# Fitting a nanobody to hydroxyacylglutathione hydrolase

Burying a greasy surface is rewarding, but burying a charge without a partner is costly. This site on hydroxyacylglutathione hydrolase from Methanomicrobiales presents both: a helical stretch rich in hydrophobic side chains lies beside loops carrying charged and polar groups. A nanobody has to negotiate the two together.

The target sequence: MEIFPDIHQVDGVTSNCYVVKTGDRLTLIDPGLPRNSKKIVAYLKDALDRPPSDIGTIILTHYYMDHTGSAQELKTISGAAVAIHEADARYVMGRQLRPAPEGILVFQSTIGAFYKPRPVHPDILLHDGETVAGLTCIHTPGHTAGSICLYDPRSKVLFAGDTIRHNGHRLEGPPRPFTLDMEAARKSVAKISRLDFAALLPGHGVPLTRNAREDLLEFAQIFAVREDCACCRVRVCICTKKK

The starting nanobody: QVQLVESGGGLVQAGGSLRLSCAASGRTSSNLIVGWFRQAPGKEREIVGAILWREGRTYYADSVRGRVTISRDYAQNTVYLQMNSLKPEDTAVYYCAALALGRGGLGYGYADGIYWGQGTQVTVSS

Folding the sequences together gives this model.
């Protein structure tokens, strides 16, 4: 589905996979689970009338397999360069155990056994402030150490990965069971709340295309004040119980 | 809200069999992974096997391959772990856990998508 001129969300991919027209090439953001490549290729053909060889760059917002799982297959058929933040790069190469809470690590290994994601070698190691395919990398650690947002200065669209979510009614922080450092995540939300953007396109949930900046500013004021009260899950914690 | 309850543990002689059950109550997504895990005294929790709830595909750890079978009863929201040819080293607390995949998960889609049961003791005497 076309969300903005030159910006598409691919139908039927488990995570939110975006296609951005950047000059005469395509940029792919977060190519979903393993075996999502066929759905992505079909979308390029049916909606854009473009072959997979038009993908010049694949950008990974973080290392989790629901965002990276088709990256190697798409790299093979497109010849695209793969970009990821330096701090996450080793985890897509299949050479090191991924940091995770104990129970999550065991489940991530189980998911890997079922889906068998192919390792991918990144061609571009991103750092905060660098530009790739016309998009500005914004380092937003917390969900993972190498989590990023991507900012398109032309459209003022912010691709948020899993730094922040939108359930169709309100913004939410990254999922706690899959977030390595919630304190860093809070600081990262505060960081992106200072950007001049018109829309927020999350890694999960519904794109926020109206009042996105105002909604993020309001959410950041609440979320940045620590959401570590285990007994209440409201935006404004008024819990009087000690931790 | 999903609650998982394991049952069927107990004392069994080496070479024997046990069937564990994991009953789910509450609202569940069709896009789940249900896993069986175990923890022996003084050891790390380890996977025994898992099932994709919707598709029925299974995975088994190498340490138990050929000796265990995971199945599901779709109508009863229950996952079973059949263990055969039990050895003393299979002595552990056995847990089931559910992972919701995607937005159809529990509550807000994925913030509370991991649920653990309380565990059931399996003891294999030599």
């Amino acid at each position: 589905m076309e969300i903005f001129p030159d910006i598409h969300q691919v139908d039927g991919v488990t995570s939110n996979c975006y296609v951005v027209k950047t000059g005469d090439r395509l940029t792919l953001i977060d190519p979903g689970l393993p075996r999502n490549s066929k759905k992505i290729v079909a979308y390029l053909k049916d909606a854009l009338d473009r072959p997979p060889s038009d993908i010049g760059t694949i950008i990974l917002t973080h290392y989790y397999m629901d965002h990276t799982g088709s990256a190697q297959e798409l790299k093979t058929i497109s010849g695209a360069a793969v970009a990821i933040h330096e701090a996450d790069a080793r985890y897509v190469m299949g050479r090191q155990l991924r940091p995770a809470p104990e129970g999550i690590l065991v489940f991530q290994s189980t998911i890997g056994a079922f889906y068998k994601p192919r390792p991918v070698h990144p061609d571009i190691l991103l750092h905060d402030g660098e530009t790739v395919a016309g998009l500005t990398c914004i380092h937003t650690p917390g969900h993972t150490a190498g989590s990023i947002c991507l900012y398109d200065p032309r459209s003022k669209v912010l691709f948020a990965g899993d730094t922040i979510r939108h359930n169709g009614h309100r913004l939410e922080g990254p999922p706690r069971p899959f977030t390595l450092d919630m304190e860093a995540a809070r600081k990262s939300v505060a960081k992106i709340s200072r950007l001049d953007f018109a829309a927020l396109l999350p890694g999960h949930g519904v794109p926020l295309t109206r009042n996105a900046r105002e909604d993020l500013l309001e959410f950041a004021q609440i979320f940045a004040v620590r959401e570590d009260c285990a007994c209440c899950r409201v935006r404004v914690c008024i819990c009087t119980k000690k931790k | 809200q999903v609650q998982l309850v394991e049952s069927g543990g107990g004392l069994v002689q080496a070479g024997g069999s046990l069937r564990l059950s994991c009953a789910a109550s509450g609202r569940t997504s069709s896009n789940l992974i249900v896993g069986w895990f175990r923890q022996a005294p003084g050891k790390e929790r380890e996977i025994v096997g898992a099932i994709l709830w919707r598709e029925g595909r299974t995975y088994y750890a190498d340490s138990v391959r050929g000796r265990v079978t995971i199945s599901r009863d779709y109508a009863q929201n229950t996952v079973y772990l059949q263990m055969n040819s039990l050895k003393p080293e299979d002595t552990a607390v056995y847990y089931c856990a559910a992972l919701a995949l995607g937005r159809g998960g529990l509550g807000y889609g994925y913030a509370d998508g991991i649920y653990w049961g309380q565990g059931t003791q399996v003891t294999v005497s030599s």

All structures and binding changes here are a computer model's predictions, not measurements. Residues are numbered sequentially along each chain, not by an antibody scheme. Every substitution is in the nanobody, and each variant is compared with the parent, the best design so far.

## 1. A50W, R57A and L101I

Q: What happens when A50W and R57A in CDR2 join L101I in CDR3?

A: Computed binding goes down. In the parent, the binder's A50 touches target F114, its L101 rests on target I111, and its R57 sits near the like-charged target R35. Alanine should relieve that repulsion, while tryptophan may crowd F114. The variant has no reliable pose, and the three effects cannot be separated.

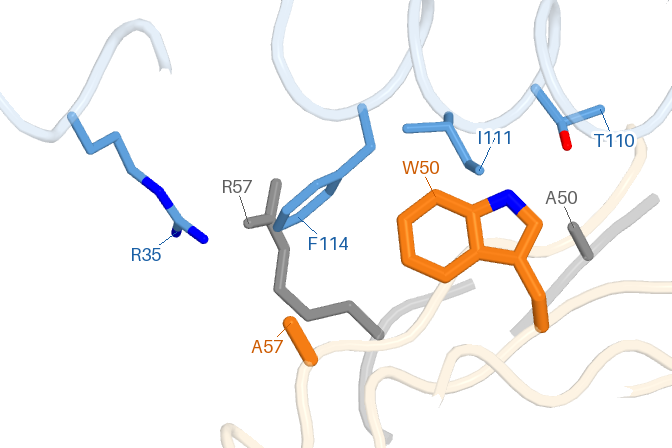
A50W and R57A near target R35, T110, I111 and F114, with old side chains gray, new ones orange and target residues blue. Here and below, any dashes link polar atoms that lie close in one sampled model; the text follows the consensus of the predictions, so the two can differ.

## 2. T58V

Q: Does T58V, swapping a CDR2 hydroxyl for a methyl, matter?

A: The predicted effect is about neutral, and the parent stays. The binder's T58 only grazes target F114, so there may be little to gain or lose, though the valine's placement is uncertain.

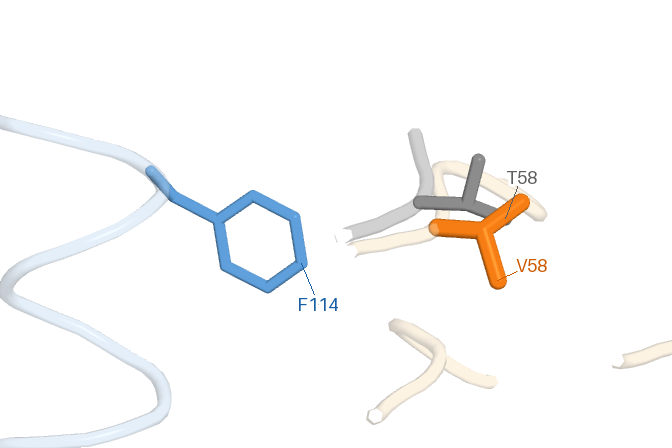
T58V beside target F114.

## 3. Y59N

Q: How does the smaller, polar side chain of Y59N fare in CDR2?

A: Computed binding goes up, and this variant becomes the parent. The tyrosine lay against target A113 and F114; asparagine keeps only F114, and the pose shifts. The binder's R57 now hydrogen bonds to the backbone of target F114, and its L106 reaches target L33 and Y115. Meanwhile, binder I33, L99 and I114 let go of target F114, I111 and F178, respectively. The benefit may come from this reseating more than from asparagine's own contact.

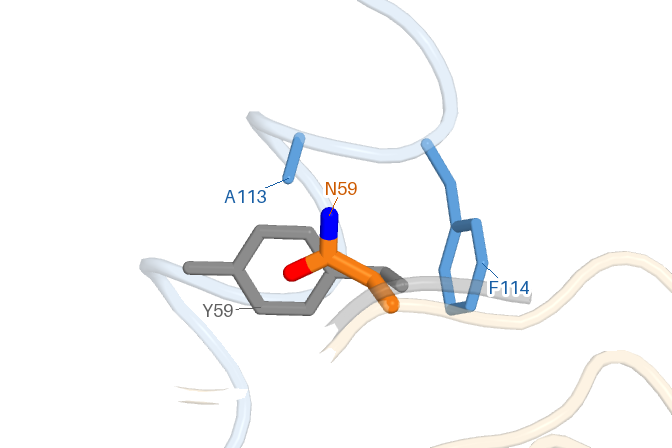
Y59N with target A113 and F114.

## 4. L52N

Q: What does L52N, another CDR2 asparagine, do?

A: It is computed to be unfavorable. The binder's L52 sits against the ring of target F114. An amide is similar in size but harder to strip of water, so it probably suits that surface less well. No dependable pose is available to check this.

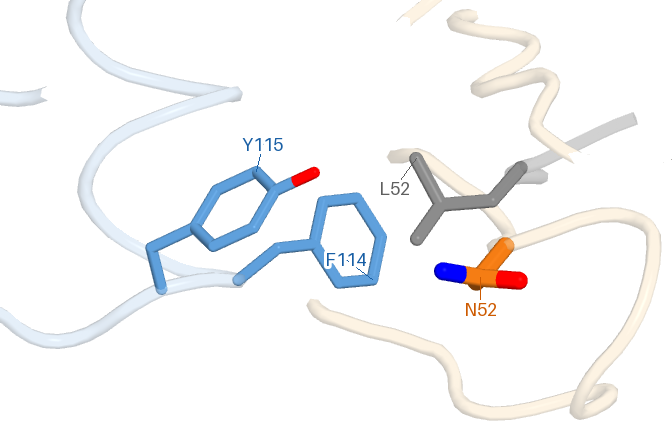
L52N near target F114 and Y115.

## 5. I51P

Q: What follows from I51P in CDR2?

A: Computed binding goes down sharply. The binder's I51 hardly meets target F114, so contacts do not explain the drop, and the variant's pose is unresolved. Proline lacks a backbone NH and restricts the chain, which could distort the support for neighboring binder residues A50 and L52.

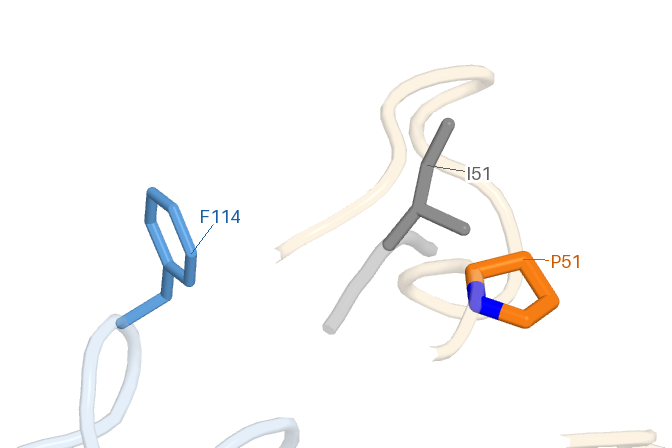
I51P alongside target F114.

## 6. L52N, N59Y and Y110L

Q: How do L52N and N59Y in CDR2 combine with Y110L in CDR3?

A: The variant scores below the parent in predicted binding and cannot be placed with confidence. Binder L52 and N59 both touched target F114, while binder Y110 lay against target H204 and G205, hydrogen bonding to the latter's backbone. L52N was already unfavorable alone and N59Y undoes the earlier gain, so this says little about Y110L.

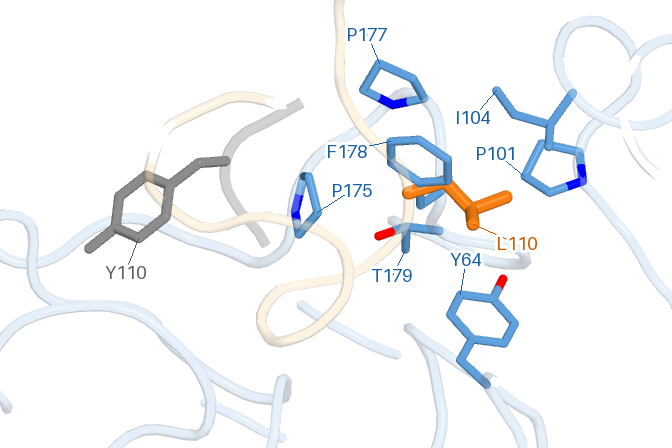
Y110L, with the variant laid onto the parent's pose, near target Y64, P177 and F178.

## 7. I33Y

Q: What is the effect of an aromatic ring in CDR1, through I33Y?

A: The predicted effect is negative. The binder's I33 nestles against target F107 in the helix. Tyrosine adds length and a hydroxyl that may not fit there, although the model offers no trustworthy pose for it.

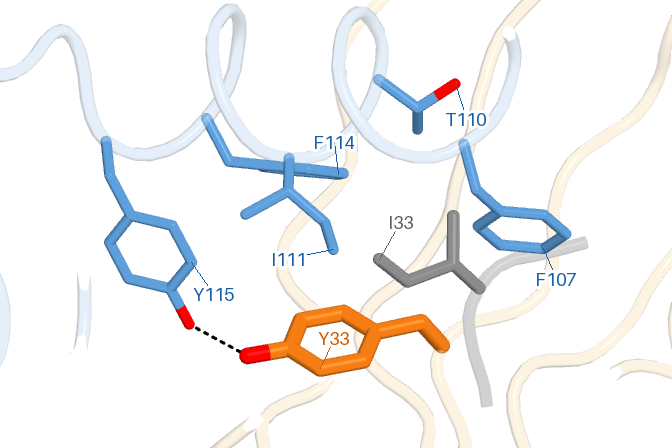
I33Y among target F107, T110, I111 and F114.

## 8. Y108M

Q: What if Y108M replaces a CDR3 ring with a flexible chain?

A: Computed binding is essentially unchanged, so tyrosine stays. The binder's Y108 contacts target Y64, D66, I111 and F178, and its backbone hydrogen bonds to D66. Methionine merely brushes target R165. The contacts do not explain why giving up so much costs so little.

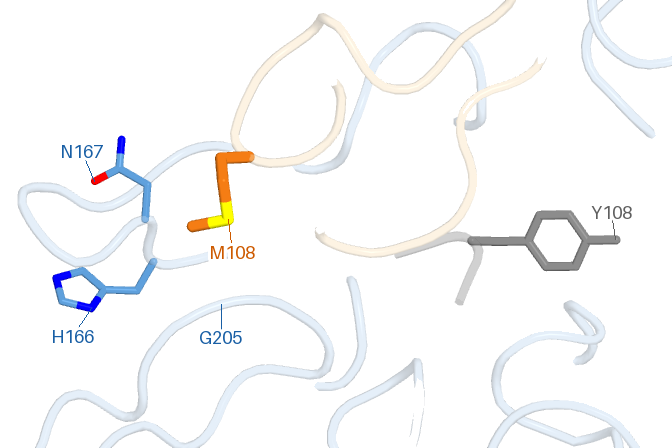
Y108M, with the parent laid onto the new pose, near target H166, N167 and G205.

## 9. Y108W

Q: And a larger ring at that position, Y108W?

A: It scores about level with the parent, which is kept. Tryptophan gives up the tyrosine's contacts and just skims target H204, while binder A111 leaves target F178. Together with Y108M, this suggests the tyrosine's modelled contacts contribute little in this parent.

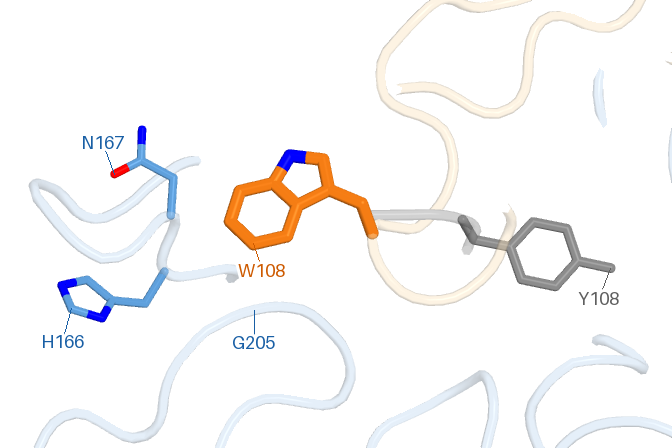
Y108W, with the parent laid onto the new pose, near target H166, N167 and G205.

## 10. R57M, L99S and G107T

Q: What comes of R57M in CDR2 with L99S and G107T in CDR3?

A: The combination is computed to be strongly unfavorable, with no clear pose. Methionine cannot make the side-chain hydrogen bond from binder R57 to target F114's backbone. Serine removes the hydrophobic bulk that binder L99 set against target F107 and F178. Threonine adds a side chain where binder G107 skirted target T14, D66 and H204. Any of these could contribute.

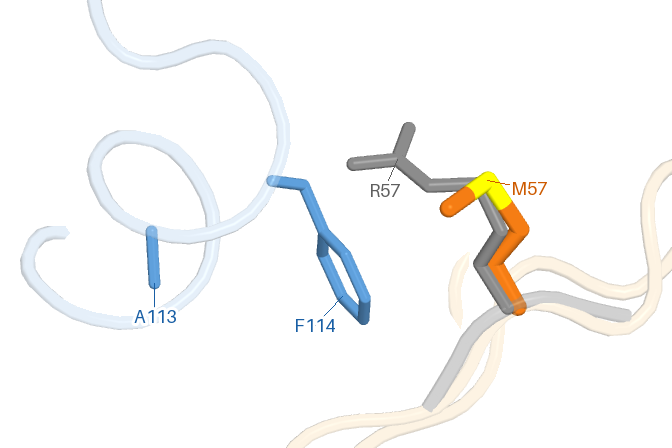
R57M, with the variant laid onto the parent's pose, beside target A113 and F114.

## 11. R57L

Q: How does the single substitution R57L compare?

A: Computed binding goes down steeply. The binder's R57 both leans on target F114 and hydrogen bonds to its backbone. Leucine could offer packing but no such bond, so this parent may depend on arginine's reach and polar tip. Without a firm pose for the variant, that remains an inference.

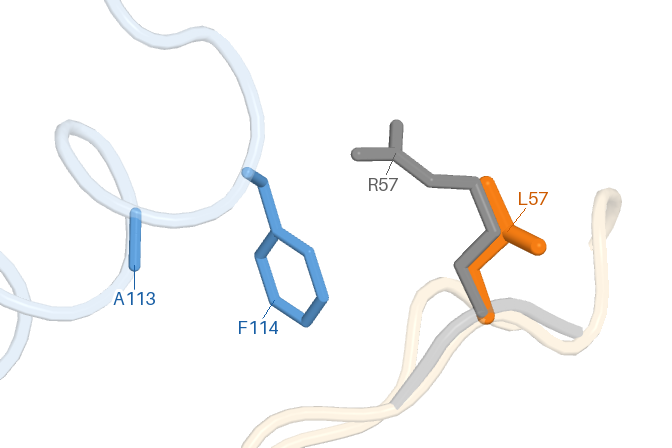
R57L, with the variant laid onto the parent's pose, beside target A113 and F114.

## 12. L106G, Y110L and I114V

Q: What happens when L106G, Y110L and I114V shrink three CDR3 side chains?

A: The predicted effect is strongly positive, and this is the new parent. The pose shifts. Binder position 106 gives up target L33, M65 and Y115, its glycine only glancing off target T14. Binder position 110 trades target H204 and G205, hydrogen bond included, for target L33, D66, F107 and I111, a mostly hydrophobic patch suited to leucine. Binder V114 keeps target G103 and exchanges F107 for V106 and F178.

Elsewhere, binder I33 and F37 leave target F107, with I33 settling on target T110 and F114, and F37 on target L105. Binder R57 loses its hydrogen bond, so its value apparently depends on the pose. Glycine may free the loop to repack, but no substitution can be credited alone.

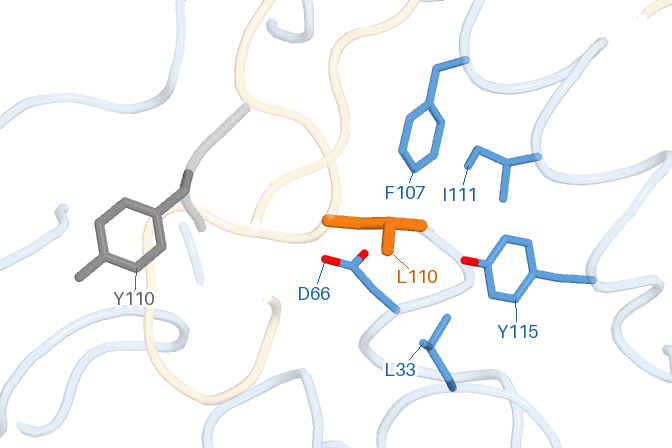
Y110L, with the previous parent laid onto the new pose, among target L33, D66, F107, I111 and Y115.

## 13. Y108W

Q: What does Y108W do in this parent?

A: It scores far below the parent in predicted binding. The binder's Y108 now lies against target loop residues R165, N167 and E172, hydrogen bonding to E172. Tryptophan rests on target H204 instead, and the pose moves. Binder L101 gains target I111, but binder L110 loses target L33 and I111, and binder A111 loses target F178. A ring tolerated earlier seems to disrupt this CDR3 arrangement.

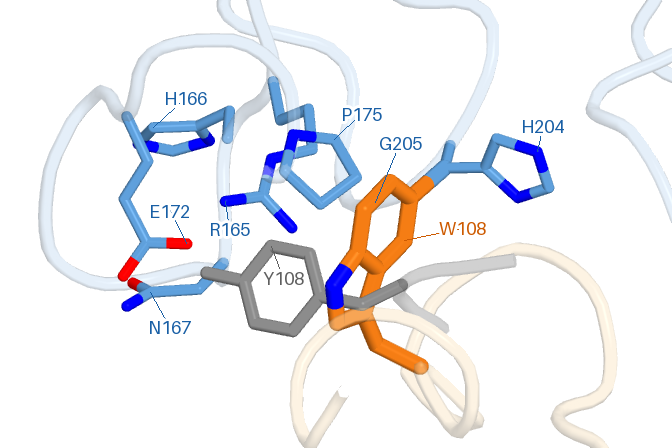
Y108W near target R165, N167, E172 and H204.

## 14. Y108H

Q: What about a smaller, polar ring, Y108H?

A: Computed binding holds roughly steady, and the parent stays. Histidine hydrogen bonds to target R165 in place of tyrosine's bond to target E172, and binder A111 picks up target F107. One polar contact appears able to stand in for the other.

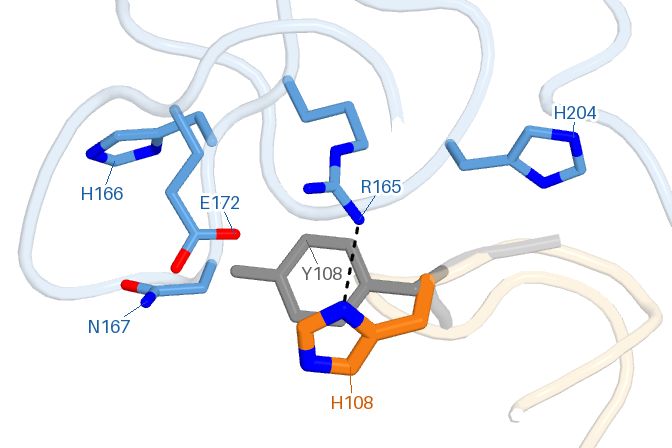
Y108H near target R165, N167 and E172.

## What this target wants

The best design is variant 12, carrying Y59N, L106G, Y110L and I114V. Its computed binding is far above the start's, with moderate confidence in the modelled interface.

Its sequence: QVQLVESGGGLVQAGGSLRLSCAASGRTSSNLIVGWFRQAPGKEREIVGAILWREGRTNYADSVRGRVTISRDYAQNTVYLQMNSLKPEDTAVYYCAALALGRGGGGYGLADGVYWGQGTQVTVSS

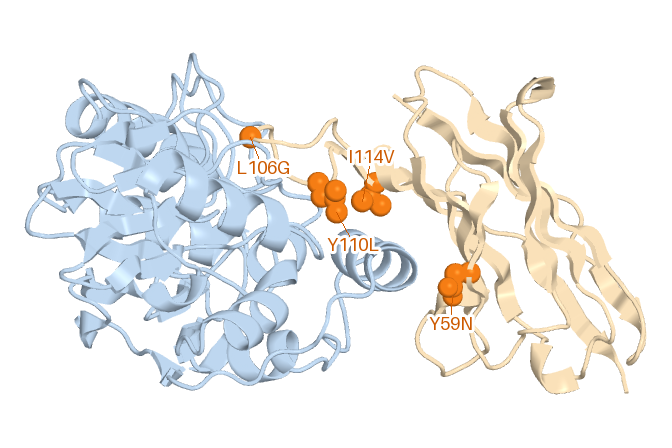
The final complex, with the target pale blue, the binder pale orange and side chains that differ from the start as orange spheres.

The predictions favor broad hydrophobic coverage of the target's helix. Binder I33, A50, L52 and N59 gather around target F114, with support for aliphatic side chains at 33 and 52 and asparagine over tyrosine at 59. In CDR3, binder L99 and L110 cover target F107 and I111, while L99, A111 and V114 meet target F178. Glycine at binder position 106, leucine at 110 and valine at 114 are favored as a set. Framework residues F37, R45, I47 and W116 extend the coverage, though none was varied.

Polar partners complete the modelled interface. Binder E44 forms a salt bridge with target R98, the backbone of binder G109 hydrogen bonds to target H204, and binder position 108 accepts tyrosine or histidine beside target R165 and E172.

The predictions disfavor proline at binder position 51, asparagine at 52, tyrosine at 33 and leucine at 57, all tested in the preceding pose, and tryptophan at 108 in the final one. Because a substitution's effect can change when the pose does, each preference is worth rechecking in a new parent.